User: An arginine sits amid hydrophobic and acidic residues on a helical face of the YlbF family regulator from Staphylococcus. How does this nanobody meet it?

Target: MTSKEDVLQKARELQQAIQDLETVRYYQQVEQQIHENEQIAQHMNTLKQQQKQSVNLQNYHKPVAYQRSESTIQAIQSEIDDIPIVSEFRQAQREANDTIQFIIETLADGIDVAQVGTLDDRKEDDNEQ

Starting nanobody: DVQLVESGGGLVQAGGSLRLSCAASGFTFSATVMYWGRQAPGKGREWVSDINRNGDRTYYASSVKGRFTISRDNAKNTLYLQMNNLKPEDTALYYCVKQVDFMDPASDVWGQGTQVTVSS

Co-folded model of the target and the binder:
Amino acid sequence: MTSKEDVLQKARELQQAIQDLETVRYYQQVEQQIHENEQIAQHMNTLKQQQKQSVNLQNYHKPVAYQRSESTIQAIQSEIDDIPIVSEFRQAQREANDTIQFIIETLADGIDVAQVGTLDDRKEDDNEQ
Amino acid sequence: DVQLVESGGGLVQAGGSLRLSCAASGFTFSATVMYWGRQAPGKGREWVSDINRNGDRTYYASSVKGRFTISRDNAKNTLYLQMNNLKPEDTALYYCVKQVDFMDPASDVWGQGTQVTVSS
Repeated sequence: MTSKEDVLQKARELQQAIQDLETVRYYQQVEQQIHENEQIAQHMNTLKQQQKQSVNLQNYHKPVAYQRSESTIQAIQSEIDDIPIVSEFRQAQREANDTIQFIIETLADGIDVAQVGTLDDRKEDDNEQ
Repeated sequence: DVQLVESGGGLVQAGGSLRLSCAASGFTFSATVMYWGRQAPGKGREWVSDINRNGDRTYYASSVKGRFTISRDNAKNTLYLQMNNLKPEDTALYYCVKQVDFMDPASDVWGQGTQVTVSS
């Protein structure tokens, strides 16, 4: 007879195996490079300051200044998106999420309990595709 | 204010082709990373392909690489997905998606989707 603790131990072993997958490890490496990149850090800091200013301009009903601030935000975002490691991050994130989603779906398909779509439904806002 | 309107879906036999379009408004399309996502019945959302702001870098999920081509026309604020050699497993609701924060996919804006159904 299998206890709940035995099942939970198998889940922890699966979690570790997922962490060791090449696609997941590559995502983690690229994510680390993102966090260590000074150019990205500078752009992200500037973006945060401009977003704060944009909120203030909207709150104080300054529509022309608000539109200009939103245009500056988009320019900063596009500069970030042009950095090659950012493109690699998006690709790595998508591949890792697809792998994890496939594993979750495989587990759900193999469990013979009268429930449908519960694992998929909880990911409505999640871009793990 | 952001609007993404997909079109071009339909019923097609396996091996066939479809071209999806997405009319975008309410933001500066030419400065924005765009992508296609899809959701098959009873499945989670799946990333399909993305394209950088000027169209010179494209990326594809392994399941569609070589069969699908993403493109954009910044003068018309339109995103495209050319789908060739369609398979029954490509059956899904296809969404045009605007990237907002590259670190936070939950911030992305999704359209209403266009249905693609591939019969065997």

Model: All structures and outcomes here are computed predictions about the interface, not measurements. With each chain numbered sequentially, that arginine is target Arg90, contacted by Gln99, Phe102 and Asp108 in the nanobody's CDR3 loop. Phe102 also rests against target Ile34, Ile80, Val86 and Phe89. This nanobody is the initial reference, the running best against which each trial is judged.

User: The first trial gives the nanobody lysine in place of Arg53 and arginine in place of Met103. How would you classify it?

Model: Affinity-enhancing, by prediction. In CDR2, Lys53 keeps the salt bridge to target Asp82 and hydrogen-bonds to target Ser78, which arginine only leaned on. Methionine lay against target Phe89, whereas Arg103 brushes it and several neighbours. Binder Asp50 also gains a hydrogen bond to target Gln91. Either edit could be responsible, and both enter the reference.

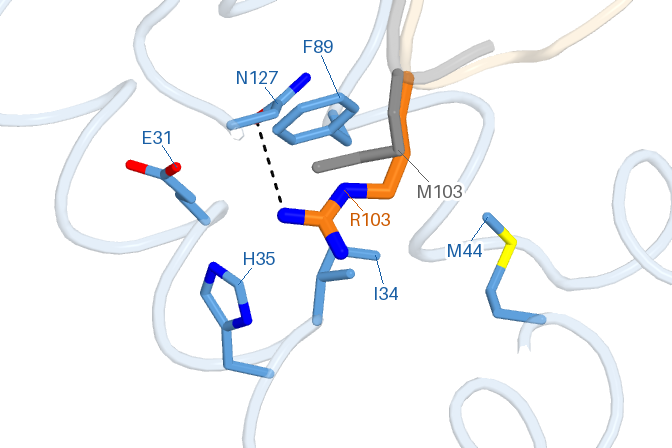
Arginine (orange) in place of Met103 (gray), with target residues including Ile34, Met44 and Phe89 in blue. Throughout, dashed lines are the polar contacts of just the one model drawn; the text goes by what most predictions agree on, which may be fewer bonds.

User: Which way does binding move with phenylalanine in place of Tyr35 and tryptophan in place of Tyr59?

Model: Predicted binding stays about flat. In CDR1, Phe35 rests on target Arg94, which tyrosine only grazed, while Trp59 in CDR2 covers target Ser87 and Gln91 as before. Hydrogen bonds to target Gln91 and Arg90 disappear, perhaps offsetting the added packing. The reference stands.

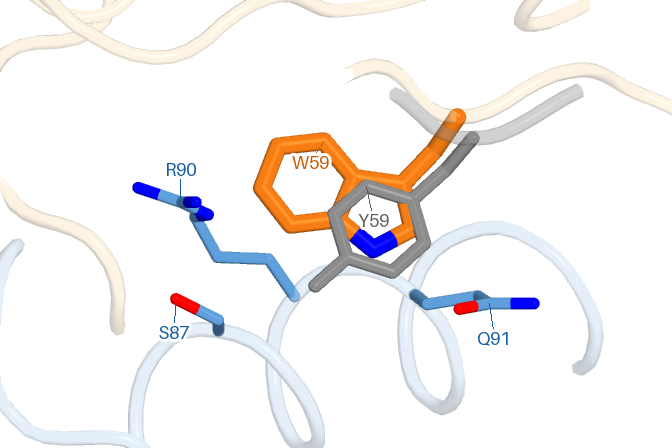
Tryptophan in place of Tyr59, with target Ser87, Arg90 and Gln91.

User: Does leucine in place of both Ala31 and Pro105 make a stronger binder?

Model: No, it is predicted to be far weaker. The backbone of Ala31 in CDR1 hydrogen-bonded to target Ser78, and Pro105 in CDR3 skimmed target Gln93. The variant cannot be placed reliably, so crowding or lost loop rigidity is only a guess. Neither edit is kept.

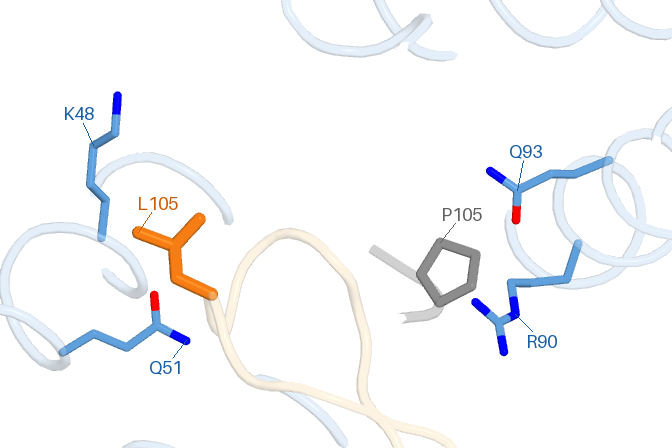
Leucine in place of Pro105, overlaid on the reference pose, with target Arg90 and Gln93.

User: Classify the variant with aspartate in place of Thr28 and phenylalanine in place of Arg103.

Model: Affinity-reducing in the model, so it is dropped. Position 28 in CDR1 keeps its backbone hydrogen bond to target Gln74. Phe103 settles against target Ile34, Met44 and Phe89, which arginine touched lightly. That looks chemically favorable, so the contacts do not explain the decline.

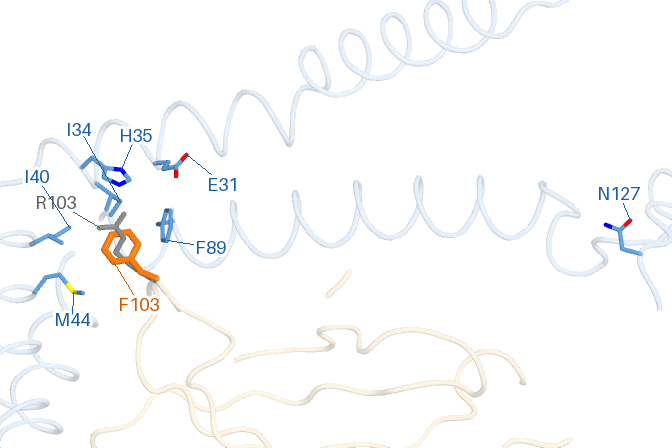
Phenylalanine in place of Arg103, with target Ile34, Met44 and Phe89.

User: Where does binding go with arginine in place of Lys53 and leucine in place of Arg103?

Model: Downward, as computed. Arg53 retains the salt bridge to target Asp82 but lacks lysine's hydrogen bond to target Ser78. Leu103 trades several light contacts for packing against target Phe89, and binder Asp50 loses its bond to target Gln91. The missing hydrogen bonds may be the cost. The reference is unchanged.

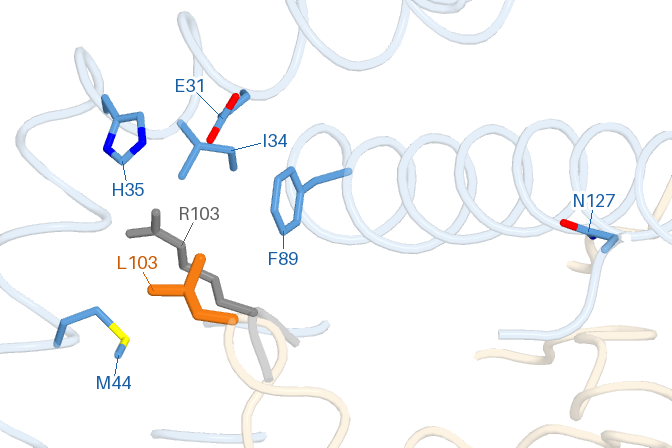
Leucine in place of Arg103, with target Ile34, Met44 and Phe89.

User: Is binding stronger with aspartate in place of Gln99 and valine in place of Arg103?

Model: No, it is expected to be much weaker, and both edits are discarded. Gln99 hydrogen-bonded to target Asp81 and Arg90, while Arg103 skirted the hydrophobic patch. No dependable structure emerges, but an aspartate might be repelled by target Asp81.

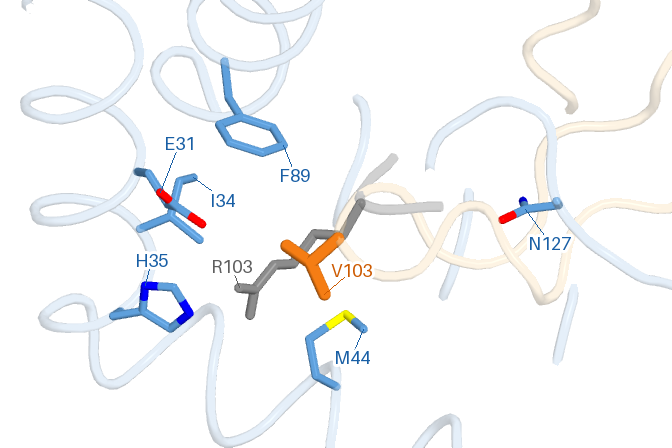
Valine in place of Arg103, with target Ile34, Met44 and Phe89.

User: How would you class serine in place of Asp101 together with proline in place of Asp104?

Model: As strongly affinity-reducing, by prediction. Asp101 only grazed target Arg90 and Asp104 had no lasting partner, so the old contacts explain little, and the new ones are uncertain. The edits may distort CDR3, since proline restricts the backbone. Neither carries forward.

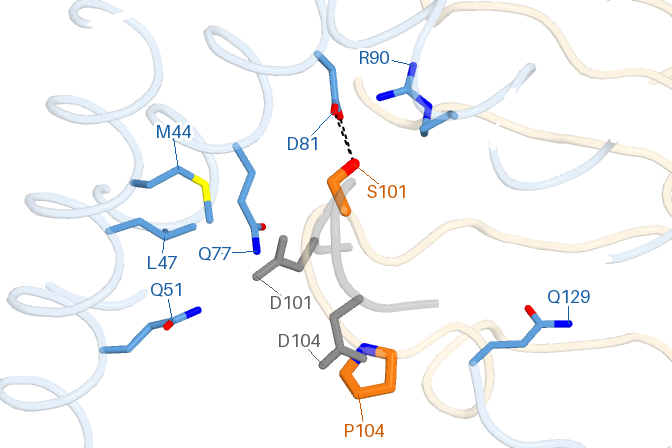
Serine in place of Asp101 and proline in place of Asp104, with target Gln77, Asp81 and Arg90.

User: Which direction does binding take with leucine in place of Gln99 and glycine in place of Arg103?

Model: Sharply downward in the model, leaving no trustworthy pose. Leucine's side chain cannot reproduce the hydrogen bonds to target Asp81 and Arg90. Glycine removes the side chain near target Phe89 and may loosen the loop. The reference holds.

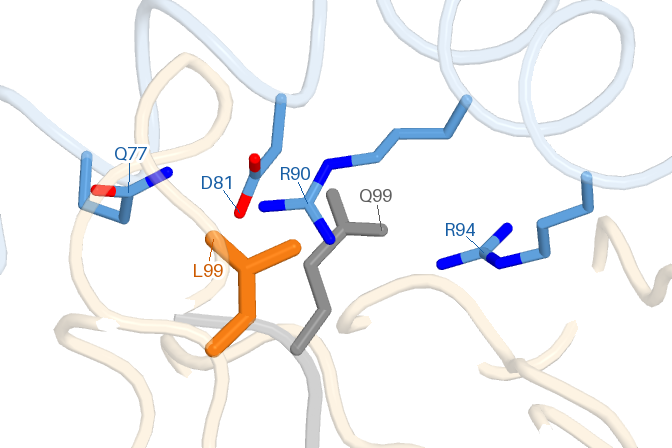
Leucine in place of Gln99, with target Asp81 and Arg90.

User: Do phenylalanine in place of Gln99 and isoleucine in place of Asp101 strengthen binding?

Model: No, predicted binding is far weaker, and the pair is set aside. The bound arrangement is unresolved, but both edits replace polar groups near target Arg90 with hydrophobic ones, plausibly a poor match for its charge.

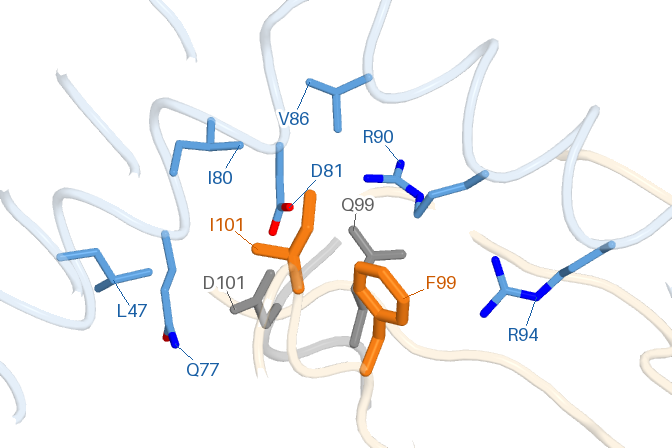
Phenylalanine in place of Gln99 and isoleucine in place of Asp101, with target Asp81 and Arg90.

User: Classify isoleucine in place of Phe27 combined with leucine in place of Pro105.

Model: Strongly affinity-reducing, as computed, and not retained. Phe27 in CDR1 brushed target Gln74, as Pro105 did target Gln93, and the new contacts cannot be assigned. Two steep declines now share Leu105, which suggests, without isolating it, that proline supports the loop's shape.

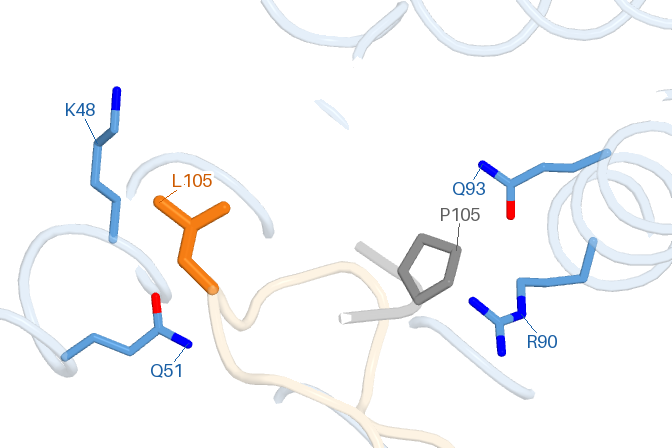
Leucine in place of Pro105, overlaid on the reference pose, with target Arg90 and Gln93.

User: How does binding shift with alanine in place of Asp50 and threonine in place of Arg57?

Model: Hardly at all, by prediction. In CDR2, Ala50 gives up a salt bridge to target Arg94 and a hydrogen bond to target Gln91, while position 57 loses contact with target Pro84. Those contacts may be dispensable, or offset by a new hydrogen bond from binder Thr28 to target Gln74. The reference stays.

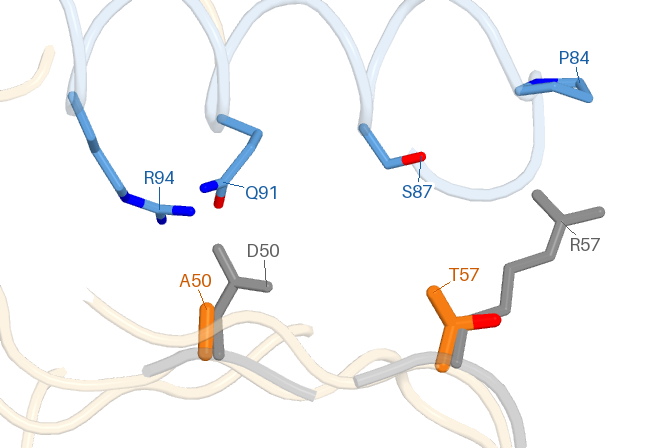
Alanine in place of Asp50 and threonine in place of Arg57, with target Pro84, Gln91 and Arg94.

User: Is the nanobody a stronger binder with lysine in place of Tyr35 and tyrosine in place of Val100?

Model: No, it is modelled as much weaker, so neither edit stays. Tyr100 in CDR3 turns a glancing contact with target Gln77 into packing and a backbone hydrogen bond. However, Lys35 brings positive charge beside target Arg94, where tyrosine was neutral. Repulsion may explain why the pose shifts and bonds to target Ser78, Gln91 and Arg94 break.

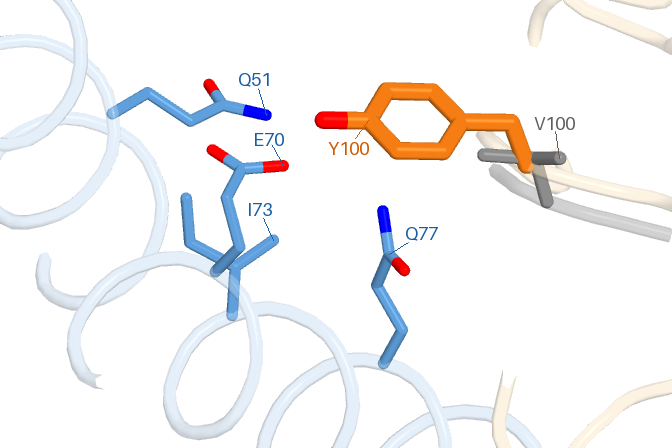
Tyrosine in place of Val100, with target Ile73 and Gln77.

User: What class fits glutamine in place of Tyr35 with arginine in place of Tyr59?

Model: Affinity-enhancing, according to the prediction. Gln35 still grazes target Arg90. Where tyrosine simply lay against target Ser87, Arg59 hydrogen-bonds to its backbone, though it approaches the like charge of target Arg94. The pose shifts, and the backbones of binder Asp101 and Asp104 gain hydrogen bonds to target Arg90. These may outweigh bonds lost to target Asp81 and Gln91. Both edits join the reference.

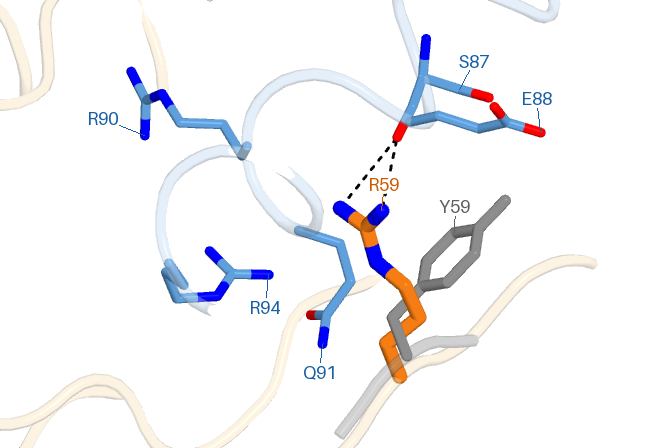
Arginine in place of Tyr59, with target Ser87, Glu88, Gln91 and Arg94.

User: Which way does binding go with phenylalanine in place of Val100 and lysine in place of Asp108?

Model: Steeply downward, as modelled, with no reliable placement. Val100 scarcely met target Gln77, but Asp108 formed a salt bridge with target Arg90. Reversing that charge probably hurts, and the bulky ring may too. Both edits are dropped.

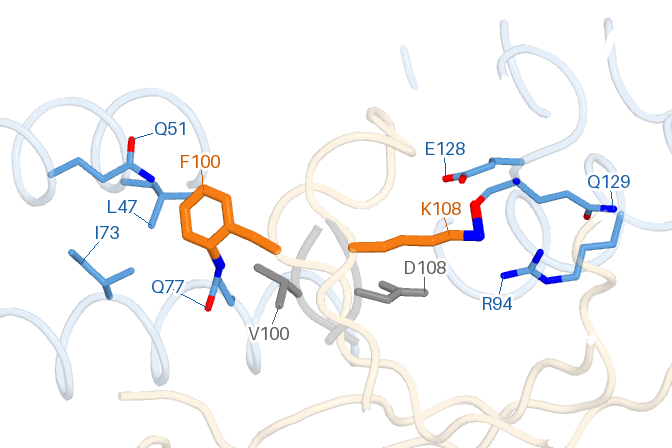
Phenylalanine in place of Val100 and lysine in place of Asp108, with target Gln77 and Arg94.

User: Does binding tighten with tryptophan in place of Gln35 and arginine in place of Lys53?

Model: No, it is predicted to weaken. Trp35, like glutamine, makes only faint contact. Arg53 keeps the bonds to target Ser78 and Asp82 but loses packing against the latter. Target Arg90 loses contacts with binder Asp104 and Pro105, perhaps outweighing hydrogen bonds gained by binder Gln99. The reference remains.

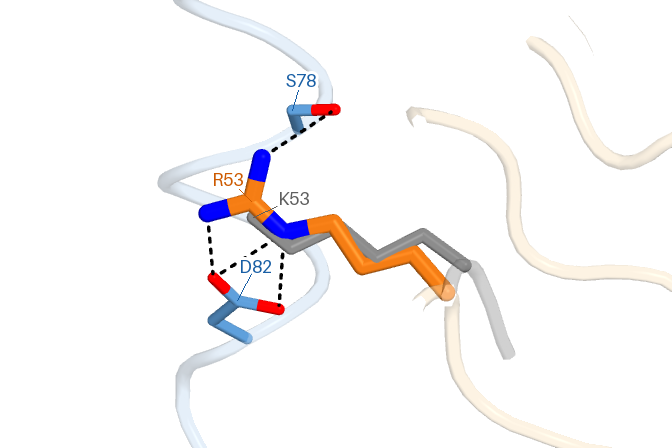
Arginine in place of Lys53, with target Ser78 and Asp82.

User: Classify the variant with leucine in place of Phe102 and asparagine in place of Pro105.

Model: Strongly affinity-reducing in the prediction, and not kept. Phe102 occupied the target's hydrophobic patch, and Pro105 lay against target Arg90 and Gln93. With no credible new pose, poorer filling of the patch and a looser loop are inferences.

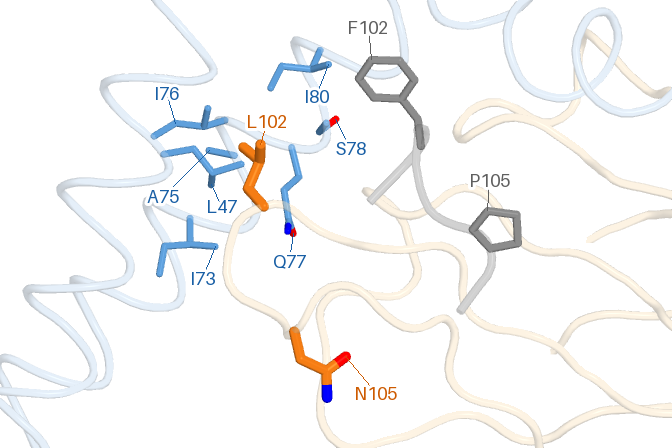
Leucine in place of Phe102 and asparagine in place of Pro105, overlaid on the reference pose, with target Gln77 and Ile80.

User: Where does binding move with histidine in place of Gln35 and isoleucine in place of Thr58?

Model: Upward, as computed. His35 brushes target Arg90 as glutamine did, and position 58 in CDR2 has no steady target contact before or after. The effect may be indirect: binder Arg57 now rests on target Ser87, and binder Gln99 regains its hydrogen bond to target Asp81. Both edits carry forward.

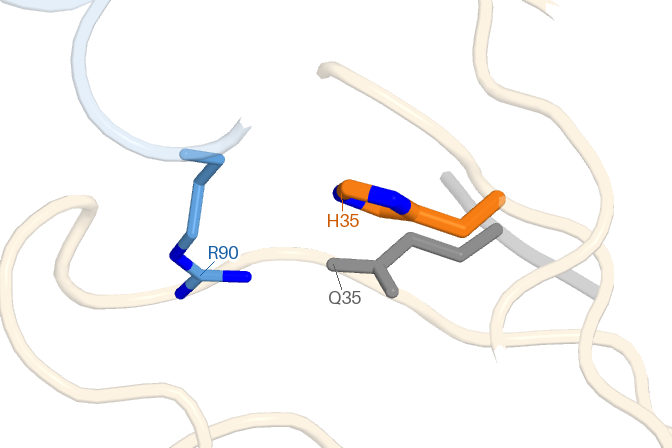
Histidine in place of Gln35, with target Arg90.

User: Which design is best overall?

Model: The one with His35, Lys53, Ile58, Arg59 and Arg103. It is predicted to bind far better than the start, with a confidently modelled interface.

Its sequence: DVQLVESGGGLVQAGGSLRLSCAASGFTFSATVMHWGRQAPGKGREWVSDINKNGDRIRYASSVKGRFTISRDNAKNTLYLQMNNLKPEDTALYYCVKQVDFRDPASDVWGQGTQVTVSS

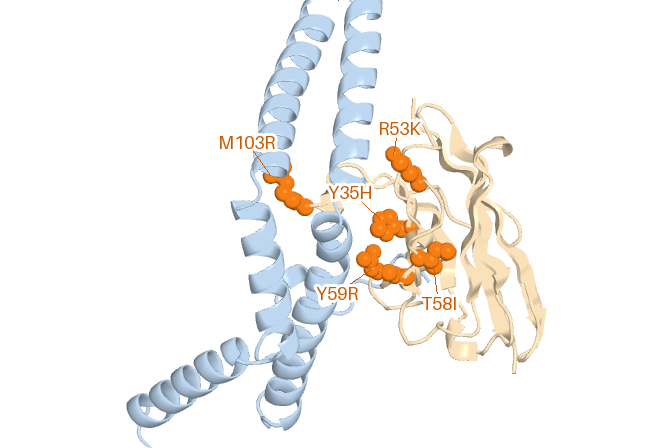
The whole final complex, with the target pale blue, the nanobody pale orange and side chains that differ from the start as orange spheres.

User: What does this target want from a binder?

Model: The predictions favor a CDR3 that surrounds target Arg90 with polar Gln99, acidic Asp108, Pro105 and backbone hydrogen bonds, while aromatic Phe102 covers the hydrophobic patch with Arg103 alongside. In CDR2 they favor positive side chains that also donate hydrogen bonds: Lys53 for target Ser78 and Asp82, and Arg59 for target Ser87 and Glu88. Binder position 35 appears to suit a moderately sized polar residue.

Because edits came in pairs, individual preferences remain inferences. On the binder, the predictions argue against lysine at 35 or 108, acidic or hydrophobic replacements for Gln99, a smaller side chain at 102, and adding proline at 104 or removing it at 105.